User: The target is a DUF7344 domain-containing protein: MTALPRESATTPSLDSLLALLDDGDRRSILRYLLAADDVVPRSALVDHLEHPRMQSNGGTTEHDLAAALHHVHLPMLASADVVEFVADRRGVRYTGGDRLERLLEVTEEMEAGGAPG

The starting nanobody, numbered sequentially along its chain, is: QVQLQESGGGLVAAGGSLRLSCAASGNIYGIIATGWYRQAPGKERELVASINLVLPPKYADSVKGRFTISRDNAKNTVYLAMASLKPEDTAVYYCAALVLDWDDDDGDWEGETDYWGQGTQVTVSS

A model of the two together, with the target as the first chain:
């Protein structure tokens, strides 16, 4: 018996999934993990958020991104059981379902439709 | 490291109410779920209720409709409101938290770790 329930037997509600997706960095994390289809090291996640997003975000330092990853984003993703932490590999992988994948696709299409200013 | 402190236990007559509190301190940002377990003499520890950052609360069938778990983020405290108490609710109640740990030296994940409080006795007299 695990000390606390993992939500593997219960799928997240649409409201819960939408709460995960209301942050651009969380969407970027989830898409990266989904595309990798494997365990991704923590350092690669920080690098992914820092390098592709620096031009569009402006002003965010690596220290702030790492703190947000560890204190806000990863706890939220783990609490919804859409990622799995793999200590042996020092990384994380996507374990969200098809509904979350579809939402990530739709939101990405909507974001790609915007024109640079 | 996370420390959990339970309070609110005691003796109550059947049909009565109690509210348990679980105050968390230390490196609390990694907490992804907090729950209440109970262990009666001679029985295994069982989950009573849990609360999560994103997902709805979960309850054991034996307490649904009678117990309510809630969280006060400002106080980093989780509550278990227990109503319509029965003698079979008599147990030591433990607070537990599931925490994302990582190695502070490396900044890498060590996995998910359970932290436990010391327990608080609830006794329901018939």
């Amino acid at each position: 018996m695990t000390a606390l329930p993992r939500e593997s037997a219960t799928t997240p509600s649409l409201d819960s999934l939408l709460a995960l997706l209301d942050d651009g960095d969380r969407r970027s994390i989830l898409r990266y993990l989904l595309a990798a289809d494997d365990v991704v090291p923590r350092s690669a996640l920080v690098d992914h958020l820092e390098h592709p997003r620096m031009q569009s975000n402006g002003g965010t330092t690596e220290h702030d991104l790492a703190a947000a990853l560890h204190h806000v984003h990863l706890p939220m993703l783990a609490s919804a059981d859409v990622v799995e932490f793999v200590a042996d590999r020092r990384g994380v992988r996507y374990t969200g379902g098809d509904r979350l994948e579809r939402l990530l696709e739709v939101t990405e299409e909507m974001e790609a439709g915007g024109a640079p200013g | 490291q996370v420390q959990l402190q339970e309070s609110g236990g005691g003796l109550v007559a059947a049909g009565g109410s109690l509210r348990l509190s679980c105050a968390a301190s230390g490196n609390i940002y990694g907490i992804i779920a907090t729950g209440w377990y109970r262990q009666a003499p001679g029985k295994e520890r069982e989950l009573v209720a849990s609360i999560n950052l994103v997902l709805p609360p979960k309850y054991a069938d034996s307490v649904k409709g009678r117990f309510t778990i809630s969280r006060d983020n400002a106080k980093n405290t989780v509550y278990l409101a227990m109503a319509s108490l029965k003698p079979e609710d008599t147990a030591v109640y433990y607070c537990a938290a599931l925490v994302l740990d990582w190695d502070d030296d490396d900044g890498d994940w060590e996995g998910e770790t359970d932290y436990w409080g010391q327990g608080t006795q609830v006794t329901v007299s018939s």

All structures and outcomes here come from a prediction model rather than measurement, and real binding may differ.

What do the binder substitutions S50R, A96E and W109F do?

Advisor: Predicted affinity is lower, and the variant has no reliable pose. In the starting design, CDR3's W109 rests against target R42, L74, F85 and G91, A96 meets target L4, and CDR2's S50 grazes target P5. A smaller ring and two bulkier, charged residues may fit these spots poorly, but their effects cannot be separated.

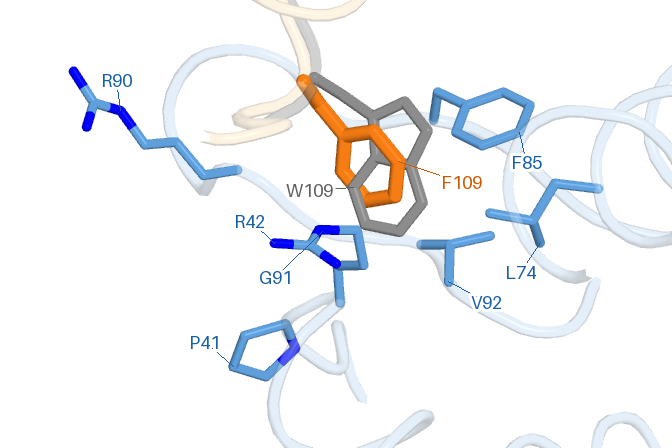
W109F near target R42, L74 and F85, with the old side chain gray, the new one orange and target residues blue. These views use one predicted model apiece and draw its polar contacts as dashes; the text goes by what most predictions agree on, which may be fewer bonds.

User: What about L53N with D114Y?

Advisor: This variant underperforms the incumbent, still the starting design, in silico. Binder L53 in CDR2 covers target P75, M76 and S79, while D114 in CDR3 touches target A3. Asparagine may be too polar for that largely nonpolar helical patch, though the model cannot place the variant well enough to show it.

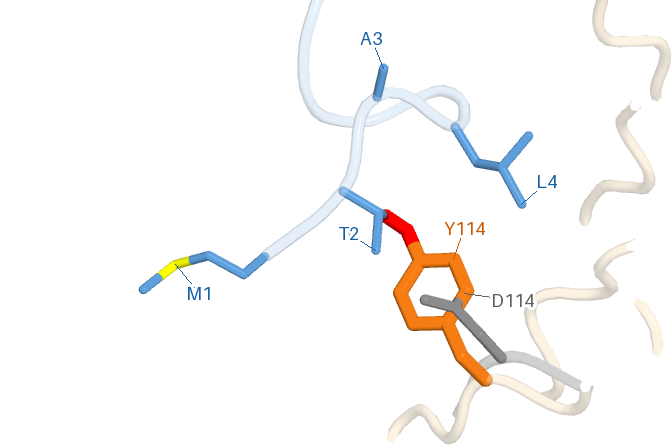
D114Y beside target M1, T2, A3 and L4.

User: How do Y29F, K58F and G107N fare?

Advisor: Predicted affinity is about the same, so the incumbent stays. Binder F29 in CDR1 meets target H71 as the tyrosine does, suggesting the hydroxyl is dispensable. N107 in CDR3 keeps the backbone hydrogen bond to target R42. CDR2's position 58 loses a faint touch on target E7 and T10, and framework Y37 loses its hydrogen bond to the target L4 backbone.

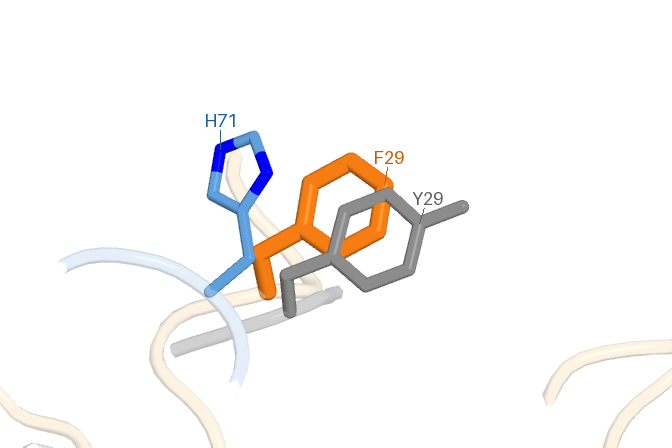
Y29F next to target H71.

User: And A96P, A97P and D108E, all in CDR3?

Advisor: By the model, this variant is far less likely to bind, and its placement is uncertain. Both alanines lie by target L4, and consecutive prolines could distort the strand leading into the loop. Binder D108 forms salt bridges with target R42 and R90; glutamate keeps the charge but extends its reach.

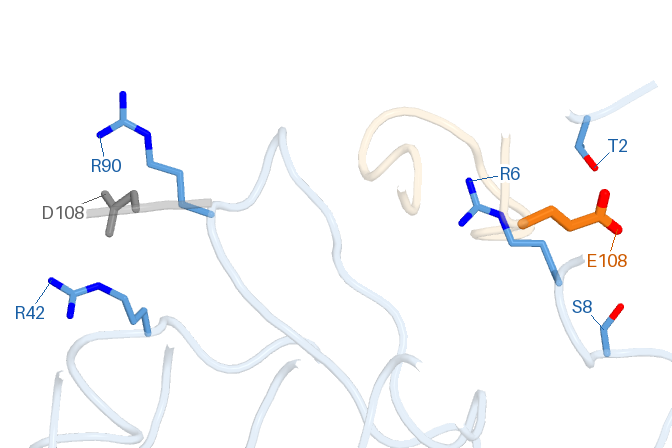
D108E near target R42 and R90, with the variant laid onto the earlier design's pose.

User: What happens with Y29N, L98I and E112D?

Advisor: They are predicted to destabilize the complex, leaving no dependable pose. In the incumbent, Y29 meets target H71, and in CDR3, L98 lies against target L4 and R6 while E112 forms a salt bridge with that arginine. Losing the ring, moving the branch point or shortening the acid could each loosen the fit.

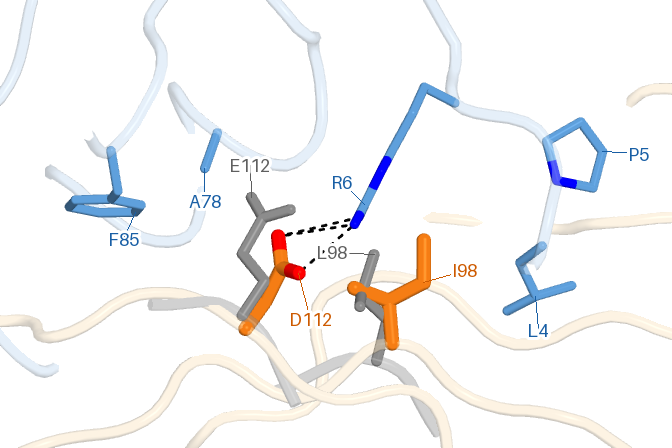
L98I and E112D near target L4, P5 and R6.

User: Suppose the substitutions are Y29I and G107S?

Advisor: Predicted affinity drops, with no trustworthy geometry. Binder G107 bonds to target R42 through its backbone, and asparagine preserves that bond, so glycine is not essential. With phenylalanine tolerated at 29 and both nonaromatic replacements in weaker variants, target H71 may prefer a ring, although neither replacement appears alone.

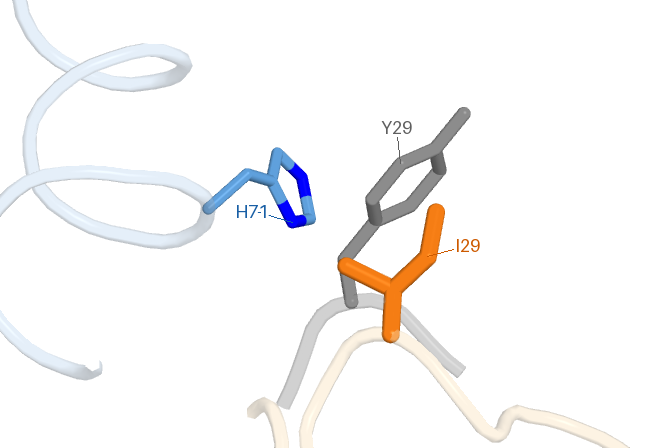
Y29I beside target H71.

User: What comes of L53N, L98D and G111P?

Advisor: The variant underperforms by a wide margin in silico and is not convincingly docked. Two binder leucines, one on target P75, M76 and S79 and the other on target L4 and R6, become short and polar, plausibly giving up hydrophobic burial. Proline also restricts CDR3 where G111 brushes target A87.

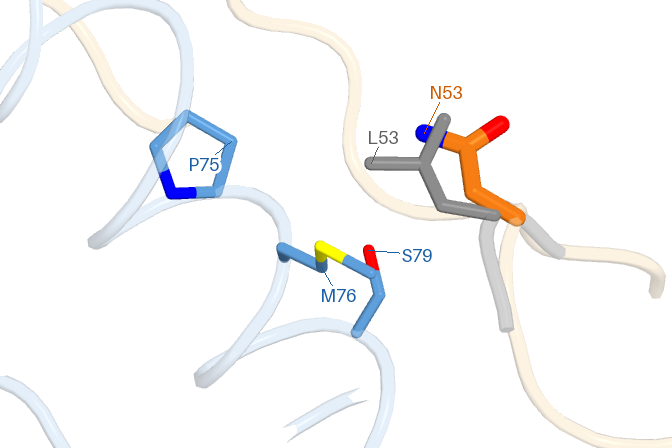
L53N near target P75, M76 and S79.

User: How about L55A and W109Y?

Advisor: Predicted affinity is higher, and this variant becomes the incumbent. In CDR2, A55 keeps the leucine's contact with target E7 but gives up P12 and A80. Y109 stays on target F85 and meets A87, leaving R42, L74 and G91.

Binder I32 and L53 gain backbone hydrogen bonds to target S79, and binder A33 reaches target L4. Binder N52 loses its packing and its bond to the S79 backbone, and Y37 its bond to target L4. The smaller side chains may let the loops settle differently, but neither can be credited alone.

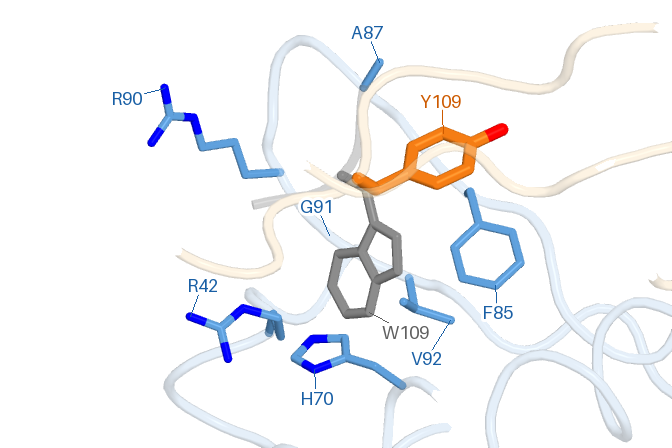
W109Y among target R42, F85, A87 and G91.

User: On that background, what do V54T, K58T and E112Q do?

Advisor: The model rates this variant less likely to bind. CDR2's V54 touches target S16 and A80; threonine touches S16 and M76 instead and loses the backbone hydrogen bond to S16. Binder Q112 gives up the salt bridge with target R6, T58 has no lasting contact, and N52 loses a hydrogen bond to target S79. These losses may add up.

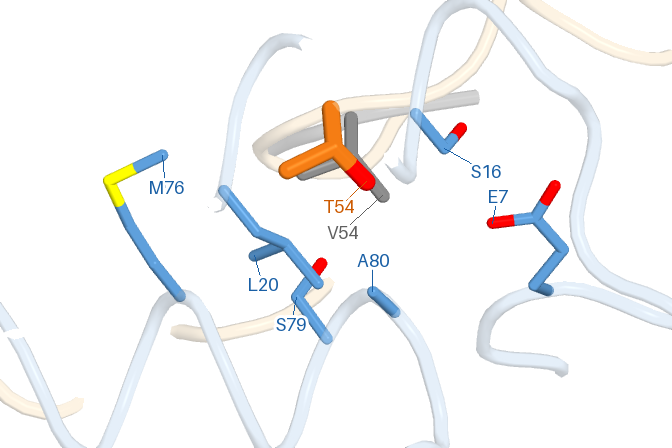
V54T near target S16, M76 and A80.

User: And L53Y, A97L and Y109M?

Advisor: They are predicted to destabilize the complex severely, and no clear binding mode emerges. Tyrosine may be too large for binder L53's place on target P75, M76 and S79. Leucine adds bulk where A97 skims target L4, and methionine removes the ring lying on target F85 and A87.

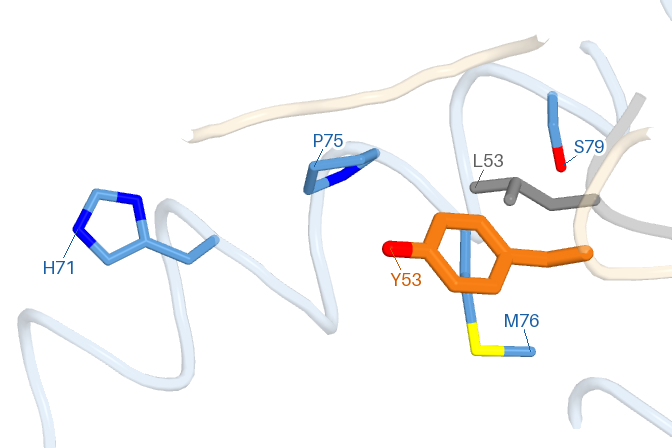
L53Y near target P75, M76 and S79.

User: What about L53N, A55L and Y109W?

Advisor: Predicted affinity is far below the incumbent's. Two substitutions restore the original residues near target E7 and F85, making this the starting design with only L53N. That design has a credible pose and this one does not, which points to leucine's fit on target P75, M76 and S79 as important.

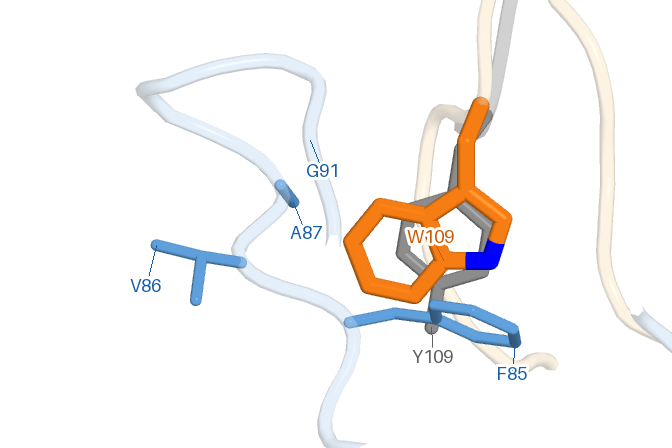
Y109W near target F85, V86, A87 and G91.

User: How do L98E and L100D turn out?

Advisor: In silico the pair underperforms badly, without a settled pose. In the incumbent's CDR3, L98 contacts target T2 and L4, and L100 contacts target P75, A78 and F85. Burying a carboxylate among nonpolar groups is generally costly, but this variant cannot show whether one position or both are responsible.

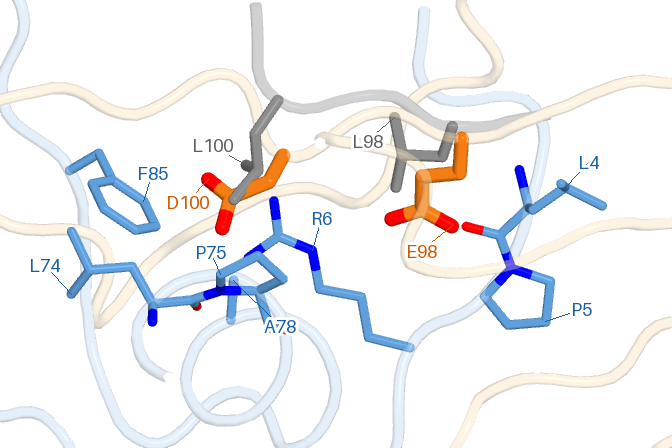
L100D and L98E near target L4, P75, A78 and F85, with the variant laid onto the earlier design's pose.

User: What follows from G35F, L53M and L100N?

Advisor: Binding is much less likely, by the model, which cannot position this variant reliably. CDR1's G35 lies just beside target L4, where a ring may not fit. The binder leucines on either side of target P75 change too: methionine is nonpolar but unbranched, and asparagine is polar. No single cause stands out.

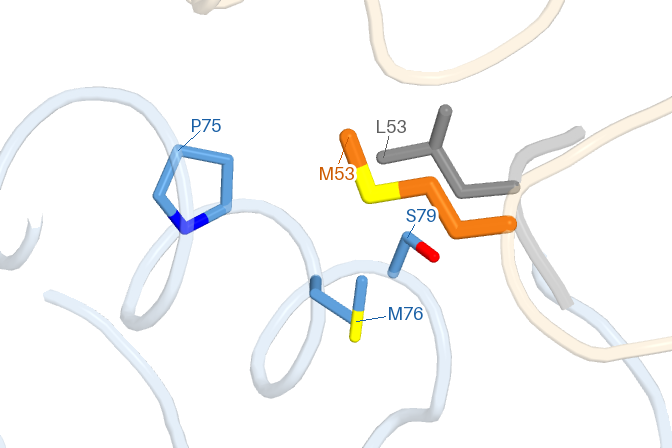
L53M beside target P75, M76 and S79.

User: And Y29F, A55G and D114R?

Advisor: Predicted affinity is much lower. Binder F29 still meets target H71, but G55 leaves target E7 and only grazes S16. R114 touches target A3 yet loses the aspartate's hydrogen bond to its backbone and the contact with T2.

Binder I32, A33 and N52 lose interactions with target A78, L4 and S79, respectively, and gains by binder Y37, V54 and D106 apparently do not compensate. Since Y29F is tolerated earlier, the other two substitutions are likelier causes.

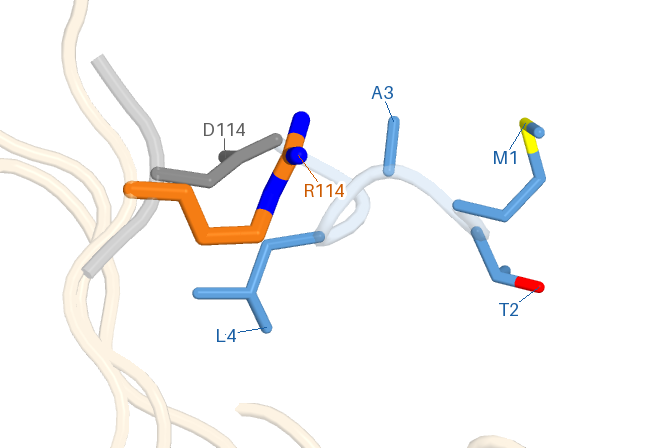
D114R near target T2, A3 and L4.

User: What is the effect of L100D, E112R and T113N in CDR3?

Advisor: This variant far outperforms the incumbent in silico and replaces it. Binder D100 keeps target F85 but leaves P75 and A78. R112 trades the salt bridge with target R6 for packing against it, despite their like charges, and position 113 has no stable contact before or after.

Binder V54 gains target M76, W102 moves from target L74 to R90, and D106 gains a backbone hydrogen bond to R90. Binder D108 stops packing against R90, and N52 loses its bond to target S79. These contacts do not readily explain so large a gain. Aspartate is evidently acceptable at 100 here, casting suspicion on L98E in the earlier pair.

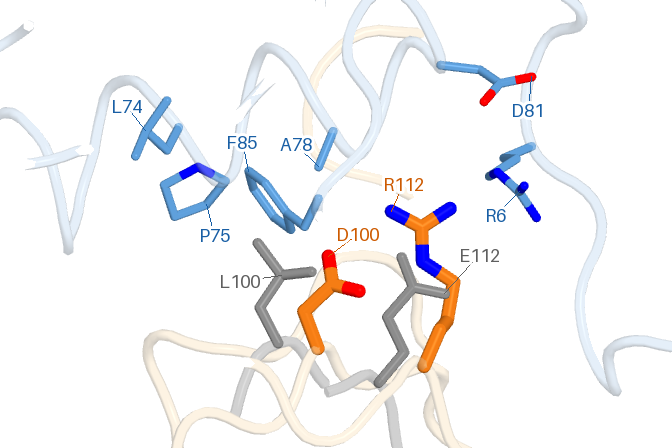
L100D and E112R near target R6, P75, A78 and F85.

User: From there, what about T34I, G107W and D114K?

Advisor: Strong destabilization of the complex is predicted, with no well-defined pose. CDR1's T34 lightly touches target L4, and tryptophan may crowd the loop where G107 bonds to target R42. Lysine, like arginine before it, cannot accept a hydrogen bond from the target A3 backbone as binder D114 can.

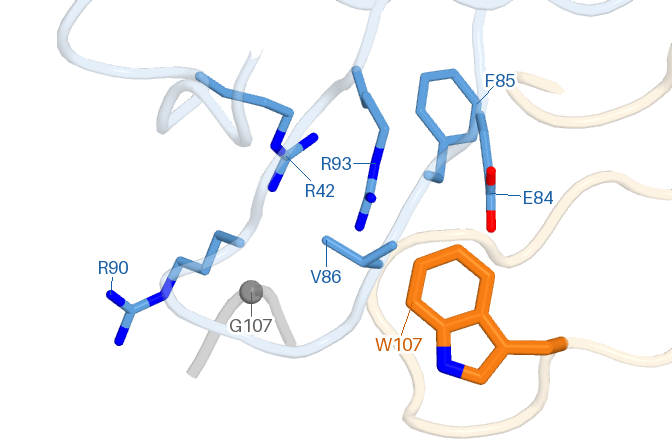
G107W near target R42 and R90, with the variant laid onto the earlier design's pose.

User: How do D100L and Y109F compare?

Advisor: Their predicted affinity is far lower. Binder L100 touches target F85, as the aspartate does, without regaining P75 or A78. F109 loses target V86 and scarcely reaches F85, while binder D106 loses its backbone bond to target R90. The aspartate, the tyrosine hydroxyl or both may help hold CDR3 in place.

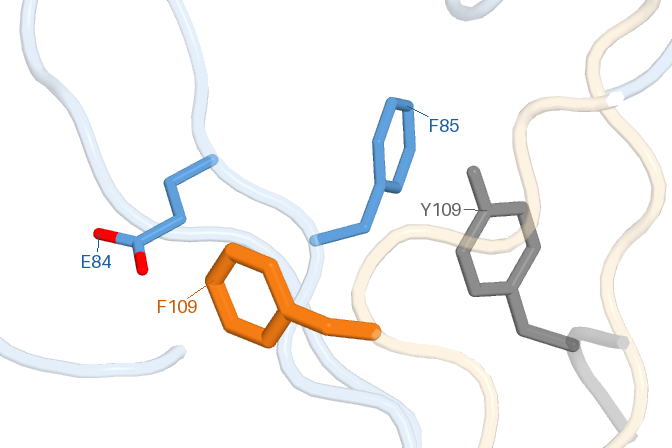
Y109F near target E84 and F85, with the old binder laid onto the new pose.

User: And G35L, W102Y and R112T?

Advisor: The model finds this variant much less likely to bind and leaves its pose unresolved. Leucine may crowd target L4, tyrosine offers less surface than CDR3's W102 to target R42, F85 and R90, and threonine may be too short to reach target R6. The incumbent stands.

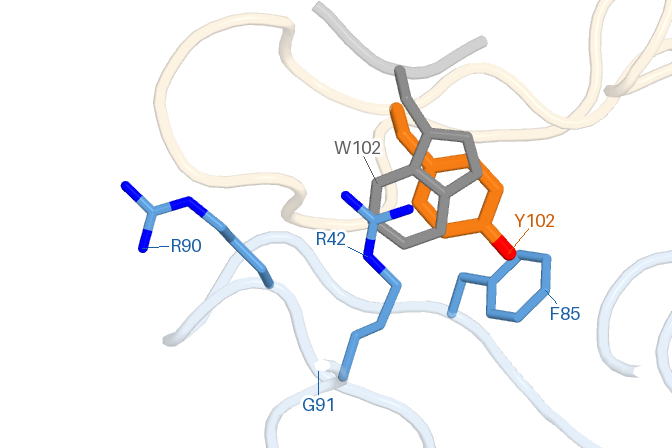
W102Y near target R42, F85 and R90, with the variant laid onto the earlier design's pose.

User: Which design is best overall, and what does this target want?

Advisor: The best carries L55A, L100D, W109Y, E112R and T113N. It far outperforms the start in silico, with moderate confidence in its predicted interface: QVQLQESGGGLVAAGGSLRLSCAASGNIYGIIATGWYRQAPGKERELVASINLVAPPKYADSVKGRFTISRDNAKNTVYLAMASLKPEDTAVYYCAALVDDWDDDDGDYEGRNDYWGQGTQVTVSS

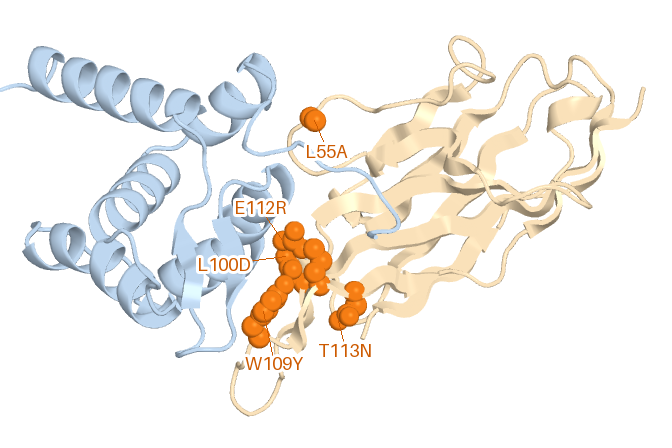
The final complex, with the target pale blue, the binder pale orange and side chains that differ from the start as orange spheres.

On the target helix spanning H71 to A80, the predictions favor an aromatic binder residue at 29, nonpolar I32, L53 and V54, and backbone hydrogen bonds to target S79. Leucine at 53 has the most direct support. Around target R42, F85 and R90, they favor binder W102 and Y109 for packing, D108 for a salt bridge, and backbone bonds from 106 and 107. At the target's N-terminus, they favor keeping binder Y37 and D114 as hydrogen-bond partners for A3, with small residues at 35, 96 and 97 beside target L4.

Binder A55 is favored together with Y109, and D100 together with R112 and N113, so charge pairing with target R6 is not required. The predictions argue against asparagine at binder position 53 and, more tentatively because the substitutions come in groups, against acids at 98, positive charge at 114, prolines in CDR3 and large side chains at 35 or 107.